# Side-chain substitutions in a nanobody modelled against oligoendopeptidase F

The starting design was a 116-residue nanobody (VHH) set against a helical surface of oligoendopeptidase F from a Saprospiraceae bacterium, possibly just one domain of that protein. All the structures and binding outcomes here were computed, and none was measured.

Target sequence: MTDKAKVYLSDLHFEHNQWLSELKFWDEEINSFTKRLEEVVERYNDNEIRAKIEHFQNRFLLNHQAINKQIKEVNKHEKILARYAEHHMSTLENTPVHDHASLRELMQVQRAMYAELKSEYYSFLTKNI

Starting nanobody: EVQLVESGGGLVQAGGSLRLFCAASGFTFDDYYVAWLRQAPGKRREWVALIRSVDLIIYADSVKDRFTISRDNAKNTVSLQMNSLKPEDTAIYFCARVDPSMNMLWGQGTQVTVSS

In silico complex, binder last:
């Protein structure tokens, strides 16, 4: 029952920058994990281990696509905020606020799914590599 | 045939409770994330809860502490217990299978209406 509080452009912009930093870091991590798997696969002839490596490679590709899609969505919303700033508005109305809340929900989901992927990957490396 | 079916929706008074169910056929939930999303009239579909295991459950801030998602692998179902319902919880609730790239397979939805 406190939905009438002002929403400031600067607060949303700050949160967007935090999300972009997270997403870009995750993208860098996935590139590193992918390169690591390419090195490791050459060492192993075991068909079972090689199949598991291929499984992780596919999951990294799918998560990379999801991360890049989310980067585009956050940047799209930043362009909307920039237009509000051009009109000297420091507070926002319902639609940009609801769109931002939707992005926050998606960020929560992506963060959890990526963290789980990393956990499974590290466990695989510890047990098999 | 791969299919998700939601059930358990209905009309309830504010402060009441409902339990929704999602049943899968043609596949097992075992390796998938399962989500509940909802859509109120004229609004965007919004995320409600996500589960993969007892160790990975997340809720939207708007439903945290009121809703509980759970999974029964033996029955191949996921449920959503909704307590302390508010009129703003009125929506069509969808169950979705979610893969790591965020592609979703949707059910047809079940209506939840909360009256004051």
């Amino acid at each position: 029952m406190t939905d009438k509080a002002k929403v400031y452009l600067s607060d949303l912009h700050f949160e967007h920058n935090q999300w972009l930093s997270e997403l870009k870091f995750w993208d860098e991590e996935i590139n590193s994990f992918t390169k690591r798997l390419e090195e490791v696969v050459e060492r192993y002839n075991d068909n079972e281990i090689r199949a598991k490596i291929e499984h992780f490679q596919n999951r990294f590709l799918l998560n990379h696509q999801a991360i890049n899609k989310q980067i585009k969505e956050v940047n799209k919303h930043e362009k909307i905020l920039a237009r509000y700033a051009e009109h000297h508005m420091s507070t926002l109305e319902n639609t940009p606020v609801h769109d931002h809340a939707s992005l926050r929900e998606l960020m929560q989901v992506q963060r959890a799914m990526y963290a789980e992927l990393k956990s499974e990957y590290y466990s695989f490396l510890t047990k098999n590599i | 045939e791969v299919q998700l079916v939601e059930s358990g929706g209905g009309l309830v008074q504010a402060g009441g409770s409902l339990r929704l169910f999602c049943a899968a056929s043609g596949f097992t939930f075992d390796d998938y994330y399962v989500a509940w999303l909802r859509q109120a009239p004229g609004k965007r579909r919004e995320w409600v809860a996500l589960i993969r295991s007892v160790d990975l459950i997340i809720y939207a801030d708007s439903v945290k502490d009121r809703f509980t998602i759970s999974r029964d692998n033996a029955k191949n179902t996921v449920s959503l217990q909704m307590n302390s319902l508010k009129p703003e919880d009125t929506a069509i609730y969808f169950c979705a299978r979610v893969d790591p790239s965020m592609n979703m397979l949707w059910g047809q939805g079940t209506q939840v209406t909360v009256s004051s």

Numbering runs sequentially along each chain and follows no antibody scheme.

In CDR3, the binder's P100 and S101 rested on target L62, while M102 lay against target V109 and M113. Y33 in CDR1 touched target M113 and hydrogen-bonded to E116. In CDR2, L56 met target E116, I58 met A112, and R52 formed salt bridges with E116 and E120 while sitting near the target's R59. The framework also took part: W47 lay on target E105, Q108 and V109, R44 paired with target D99, and E46 sat near the like-charged target E105.

## 1. V54I + D55G + S101A + M102L

Following V54I + D55G + S101A + M102L, the nanobody was predicted to bind more tightly than the starting design.

Binder positions 54 and 55, in CDR2, made no steady contact before or after. In CDR3, A101 kept the serine's contact with target L62, while L102 held on to target M113 and exchanged V109 for A66. Alanine and leucine plausibly suited this nonpolar patch, but no single substitution could be credited. All four were carried forward as the working design.

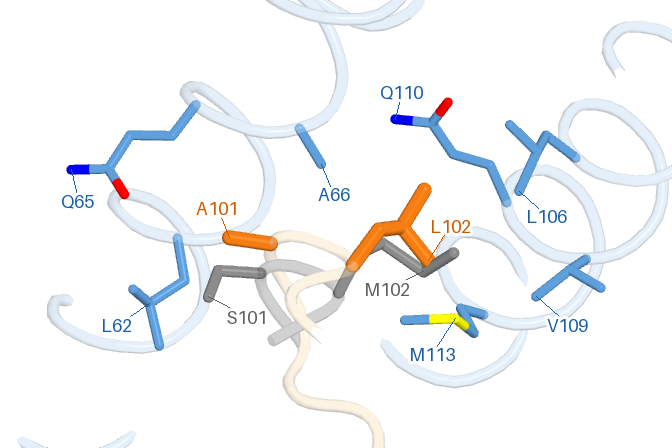
M102L and S101A near target L62, A66, V109 and M113, with old side chains in gray, new ones in orange and target residues in blue. These views use one predicted model apiece and draw its polar contacts as dashes; the discussion ignores those that don't recur across predictions.

## 2. L56Y

With L56Y in CDR2, binding was expected to fall sharply relative to the working design.

The leucine had lain against target A112, M113 and E116. The mutant could not be placed on the target with confidence, so there were no new contacts to interpret. A large, rigid ring may have fitted poorly there. Leucine stayed.

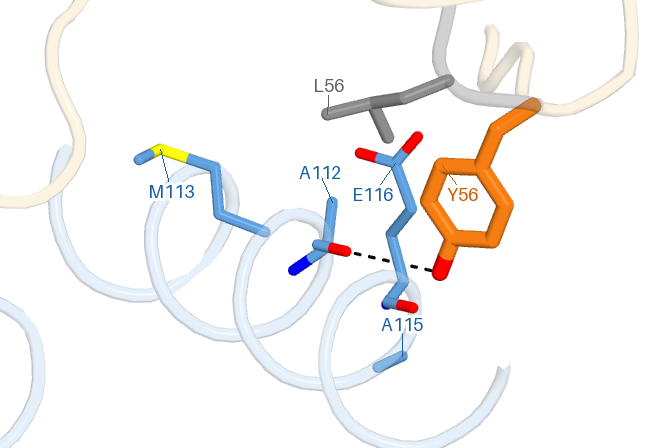
L56Y with target A112, M113, A115 and E116.

## 3. L102V

When L102V was modelled, the complex was strongly destabilized.

The binder's L102 had reached from CDR3 to target A66 and M113, and the valine mutant had no reliable pose. Valine is also hydrophobic, but it is shorter and branches next to the backbone, so reach and shape probably mattered. The substitution was dropped.

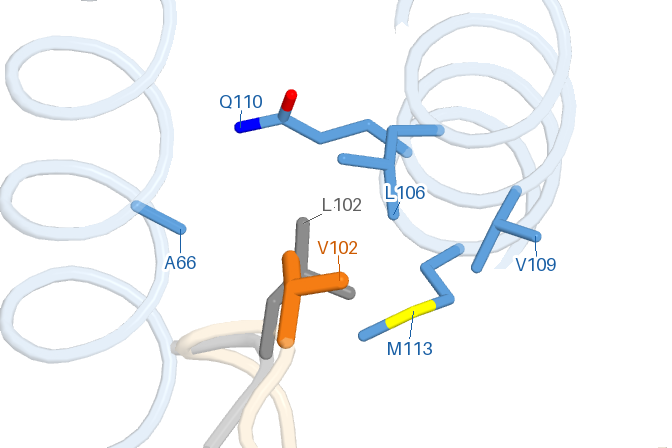
L102V with target A66, L106, V109, Q110 and M113.

## 4. R52G

The R52G mutant's predicted grip on the target was tighter than before.

Glycine made no steady contact, so this CDR2 position gave up its salt bridges with target E116 and E120. It also stopped holding a positive charge near target R59. Meanwhile, the binder's I54 settled onto E116 and E120, and the backbone of L56 hydrogen-bonded to E116.

Exposed salt bridges often contribute little because water competes for both partners. Relieving the repulsion and letting the loop settle may have been worth more. R52G joined the working design.

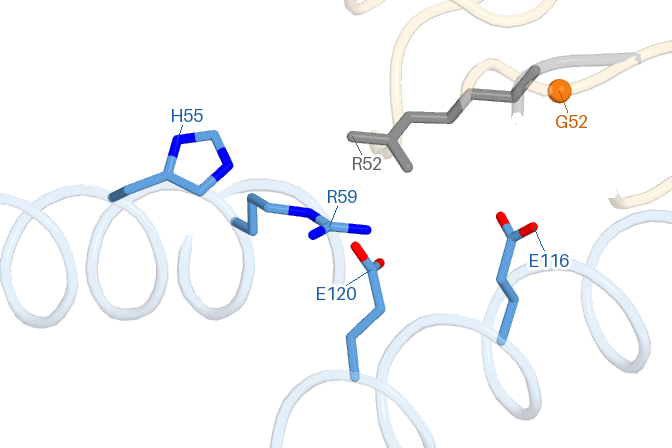
R52G with target H55, R59, E116 and E120.

## 5. P100L

According to the prediction, P100L bound better than the working design.

Proline at this CDR3 position had touched only target L62. Leucine kept that contact, reached target R59 and M113, and added a backbone hydrogen bond to N63. The longer side chain probably covered more nonpolar surface, including the hydrocarbon part of the arginine. In the framework, R44 moved from target A101 and E105 to target D99. P100L was kept.

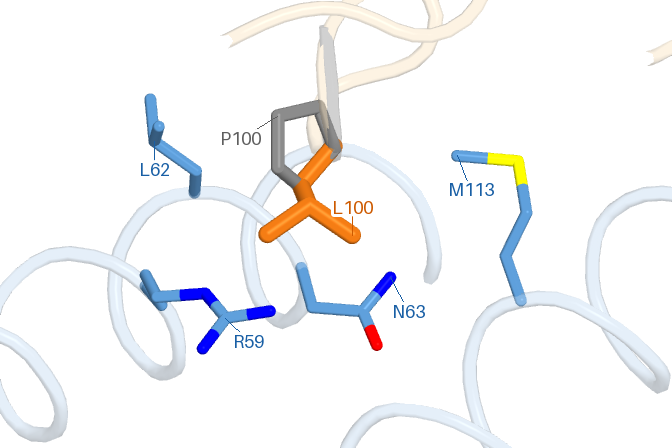
P100L with target R59, L62, N63 and M113.

## 6. Y33W + G55S + D99N + L102D

The modelled interface for Y33W + G55S + D99N + L102D was likely far worse than that of the working design.

The pose shifted. W33 in CDR1 lay on target A112, M113 and E116, S55 in CDR2 made a backbone hydrogen bond to E116, and the binder's D31 and S53 bonded to target H55 and R59. In CDR3, however, N99 lost the aspartate's faint contact with M113, and D102 only grazed target K69 where leucine had met A66, Q110 and M113. Framework W47 also left target V109.

Putting a charge in place of a well-packed leucine was a plausible cause, though it was not isolated. None of the four was retained.

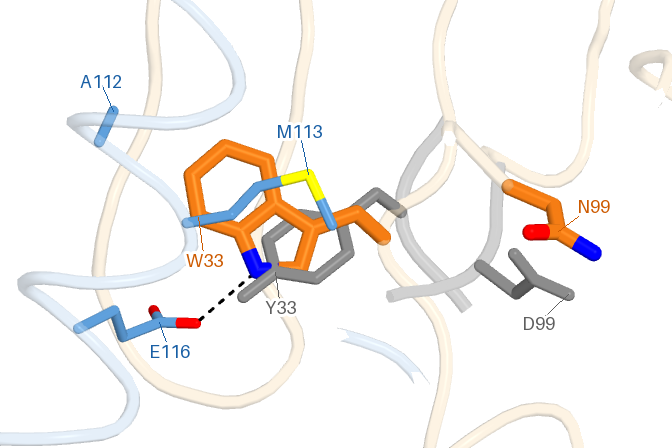
Y33W and D99N with target A112, M113 and E116.

## 7. A101Y

Following A101Y in CDR3, the nanobody was predicted to bind much less tightly.

Tyrosine extended the alanine's contact with target L62 to Q65 and A66, and the binder's Y33 gained packing on target E116. However, binder L102 lost target A66, and L100 lost its backbone bond to N63. The ring seemed to gain its contacts at its neighbours' expense. Alanine stayed.

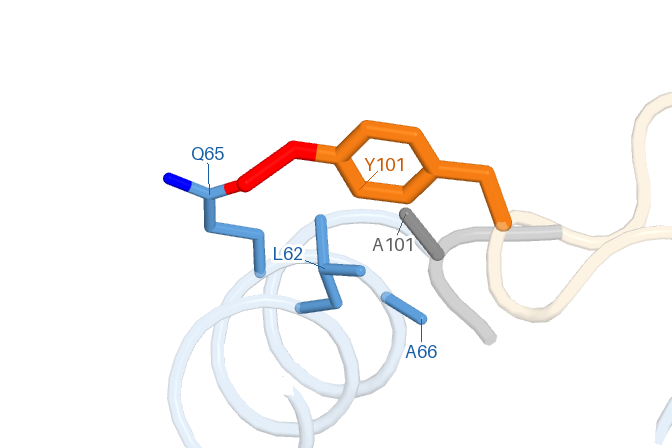
A101Y with target L62, Q65 and A66.

## 8. I58T

With I58T in CDR2, binding was expected to stay about level with the working design.

Isoleucine had rested on target V109 and A112, whereas threonine only brushed A112. The binder's L50 picked up target M113, and R44 returned from target D99 to target A101 and E105. Either the isoleucine contributed little or these adjustments made up for it. The working design kept I58.

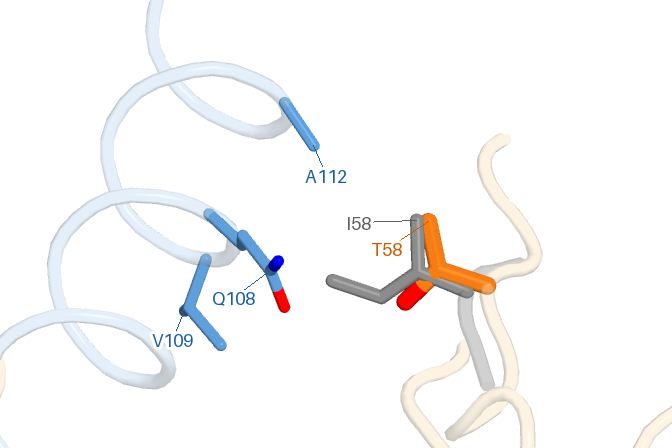
I58T with target Q108, V109 and A112.

## 9. L56H

When L56H was modelled, the complex became far less stable.

Histidine preserved the backbone hydrogen bond to target E116 and lay against that residue, but lost the leucine's contacts with target A112 and M113. The binder's Y33 gained E116 packing and a bond to the M113 backbone, which apparently could not replace the hydrophobic contact. L56H was discarded.

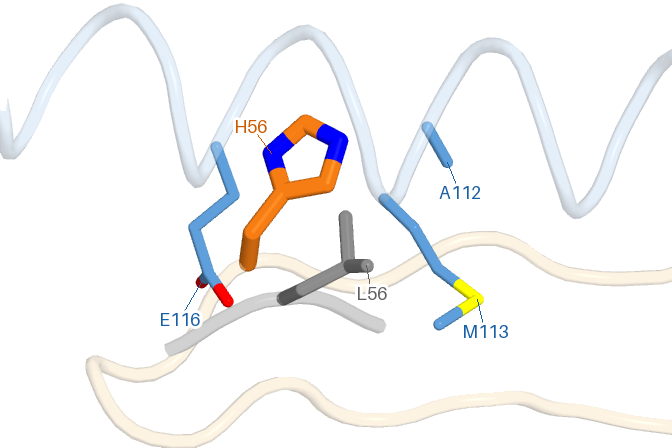
L56H with target A112, M113 and E116.

## 10. L100A

The L100A mutant's predicted grip was much looser than before.

Alanine touched only target L62, losing R59, M113 and the backbone bond to N63. Binder L102 also came off target A66, and W47 exchanged packing on target E105 for L106. Like the original proline, alanine was probably too short to cover this patch. L100 remained.

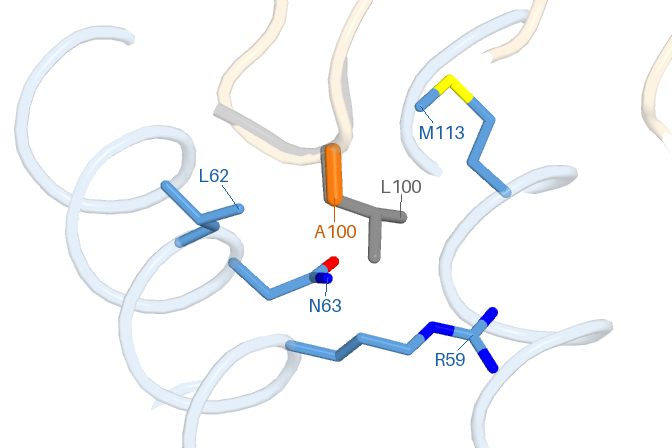
L100A with target R59, L62, N63 and M113.

## 11. G55N + L100K + A101L + L102Y

According to the prediction, G55N + L100K + A101L + L102Y bound far worse than the working design.

No dependable pose emerged. G55 in CDR2 had only skimmed target E116, but the three CDR3 residues had together covered target R59, L62, A66, Q110 and M113. Lysine could have been repelled by R59, and the larger residues at 101 and 102 could have crowded the loop. These possibilities could not be separated, and the set was dropped.

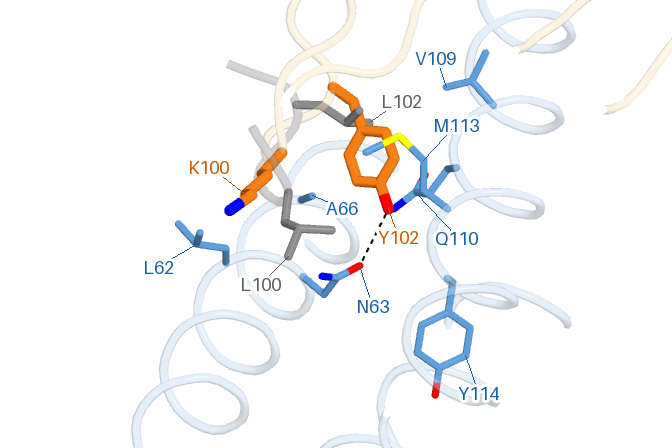
L102Y and L100K with target L62, N63, A66, V109, Q110, M113 and Y114.

## 12. V98I + M104F

The modelled interface for V98I + M104F was likely better than that of the working design.

Neither CDR3 position had made steady contact before. Now F104 lay on target L106, I98 lightly touched M113, and binder L102 reached target Q70. Binder L100 gave up target M113 and its bond to N63, so neither contact appeared essential. R44 again moved from target D99 to target A101 and E105.

An aromatic ring on an exposed leucine was a reasonable source of the gain, although I98 may have contributed. Both substitutions entered the working design.

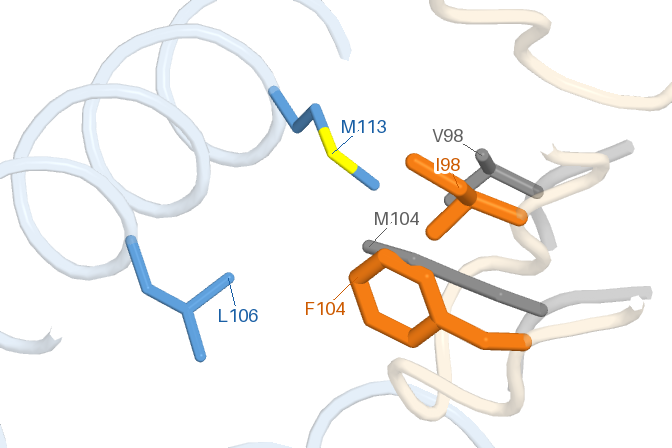
M104F and V98I with target L106 and M113.

## 13. L56S + A101G

Following L56S + A101G, the nanobody was predicted to bind far less tightly.

S56 hydrogen-bonded to target E116, as did the binder's S53 and I54, but it lost target A112 and M113. G101 kept the backbone bond that alanine had by now formed with target K69, but no longer touched L62. Framework W47 lost its backbone bond to target E105.

The extra polar contacts apparently did not repay the lost packing, though the cost of each substitution was unknown. Neither was kept.

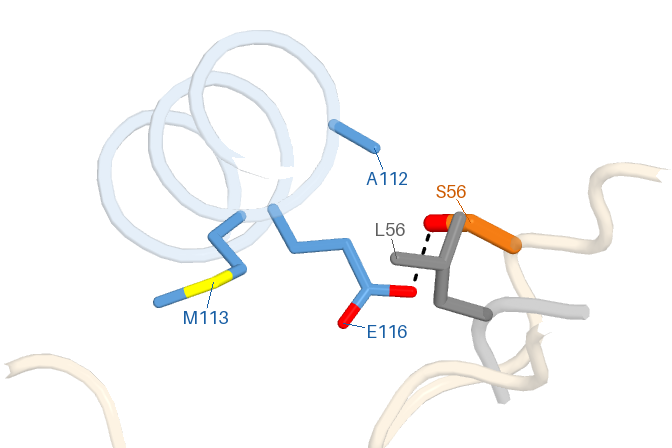
L56S with target A112, M113 and E116.

## 14. L56I + A101V

With L56I + A101V, binding was expected to decrease steeply.

I56 touched target A112 and E116 but missed M113. V101 retained both target L62 and the backbone bond to K69. The binder's residues 53 to 55 gained backbone bonds to E116, while its L100 lost target R59 and W47 lost its bond to E105.

Both new side chains branch next to the backbone and may have shifted their loops, but the contacts did not clearly explain so large a drop. The pair was discarded.

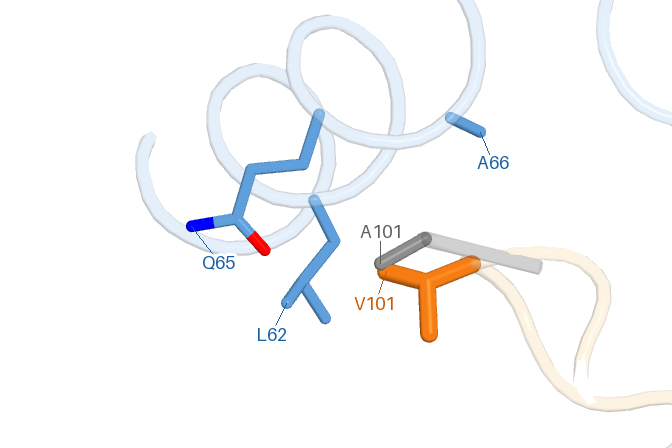
A101V with target L62, Q65 and A66.

## 15. L56N

When L56N was modelled, the complex was greatly destabilized.

Asparagine lay against target E116 alone, losing A112, M113 and the backbone bond. The binder's S53 bonded to E116 and L50 reached target V109, while W47 lost its bond to E105. Asparagine is close to leucine in size and shape, which suggested that this position needed a nonpolar side chain. Leucine stayed.

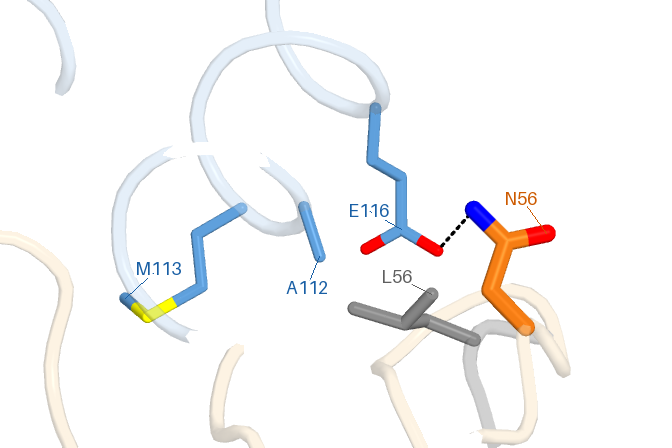
L56N with target A112, M113 and E116.

## 16. F104Y

The F104Y mutant's predicted grip was far looser than before.

Phenylalanine had sat against target L106, but tyrosine hardly touched it. Binder R44 swung back to target D99, and W47 lost its bond to target E105. The added hydroxyl may have been hard to accommodate without a polar partner, displacing the ring. F104 was retained.

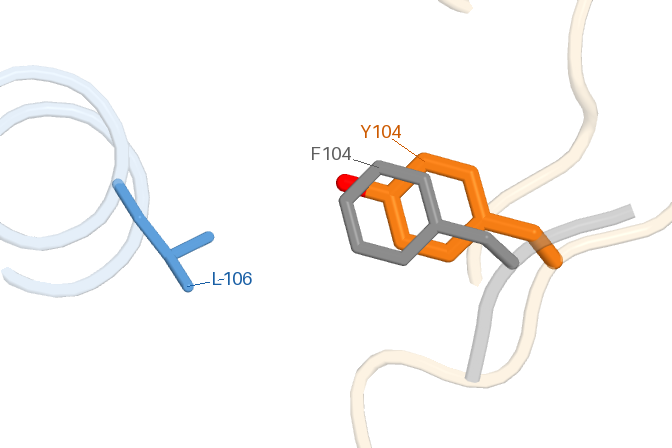
F104Y with target L106.

## 17. A101V + F104N

According to the prediction, A101V + F104N bound much worse than the working design.

Binder A101 had contacted target L62 and K69, and F104 had covered L106. The mutant's position on the target was too uncertain to give new contacts. Losing the ring, adding a branch at 101, or both could have been responsible. Neither substitution was kept.

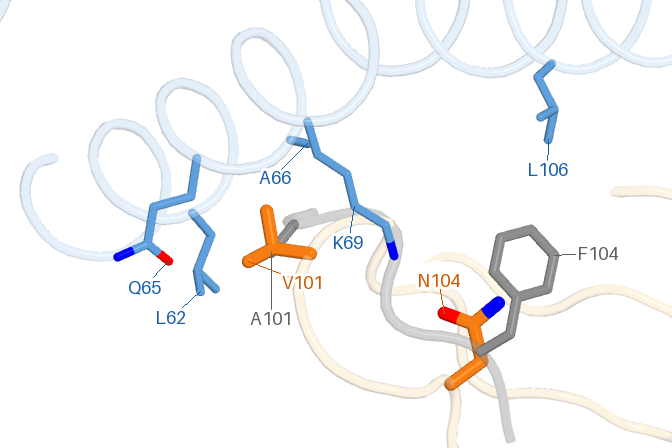
A101V and F104N with target L62, Q65, A66, K69 and L106.

## The resulting design

The best design overall was mutant 12, which carried R52G + V54I + D55G + V98I + P100L + S101A + M102L + M104F. It had a confidently modelled interface and was predicted to bind far better than the starting nanobody.

Final nanobody: EVQLVESGGGLVQAGGSLRLFCAASGFTFDDYYVAWLRQAPGKRREWVALIGSIGLIIYADSVKDRFTISRDNAKNTVSLQMNSLKPEDTAIYFCARIDLALNFLWGQGTQVTVSS

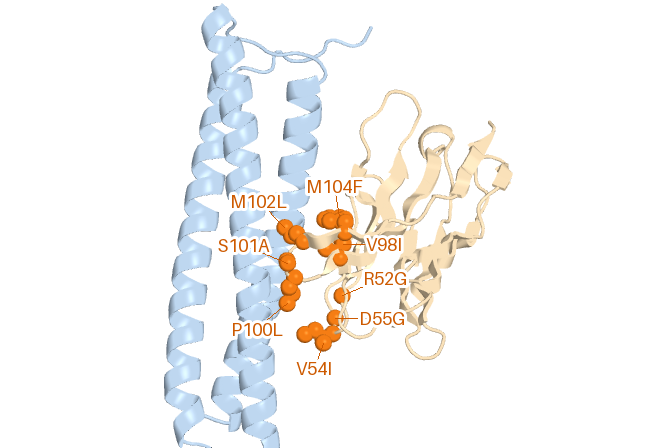
The whole final complex, with the target in pale blue, the binder in pale orange and side chains that differ from the start as orange spheres.

## What this target wants from a binder

The predictions favored closely fitted hydrophobic side chains in CDR3. Binder L100 covered target R59 and L62, while L102 spanned target A66, Q70, L106, Q110 and M113, and shortening either leucine was costly. Between them, a small alanine at 101 suited target L62. At 104, phenylalanine on target L106 was strongly preferred to tyrosine.

In CDR2, the predictions favored leucine at 56, against target A112 and M113. Every replacement with a reliable pose lost M113. Glycine beat arginine at 52, with I54 then lying on target E116 and E120, while position 58 tolerated threonine.

Supporting polar contacts ran from binder Y33 to target E116, from N103 to K69, and from R44 and the W47 backbone to E105, though their individual value was not established.

The predictions argued against rings or polar side chains at binder position 56, a bulky ring at 101, and arginine at 52 beside target R59. Above all, they argued against trading hydrophobic packing for extra hydrogen bonds to target E116.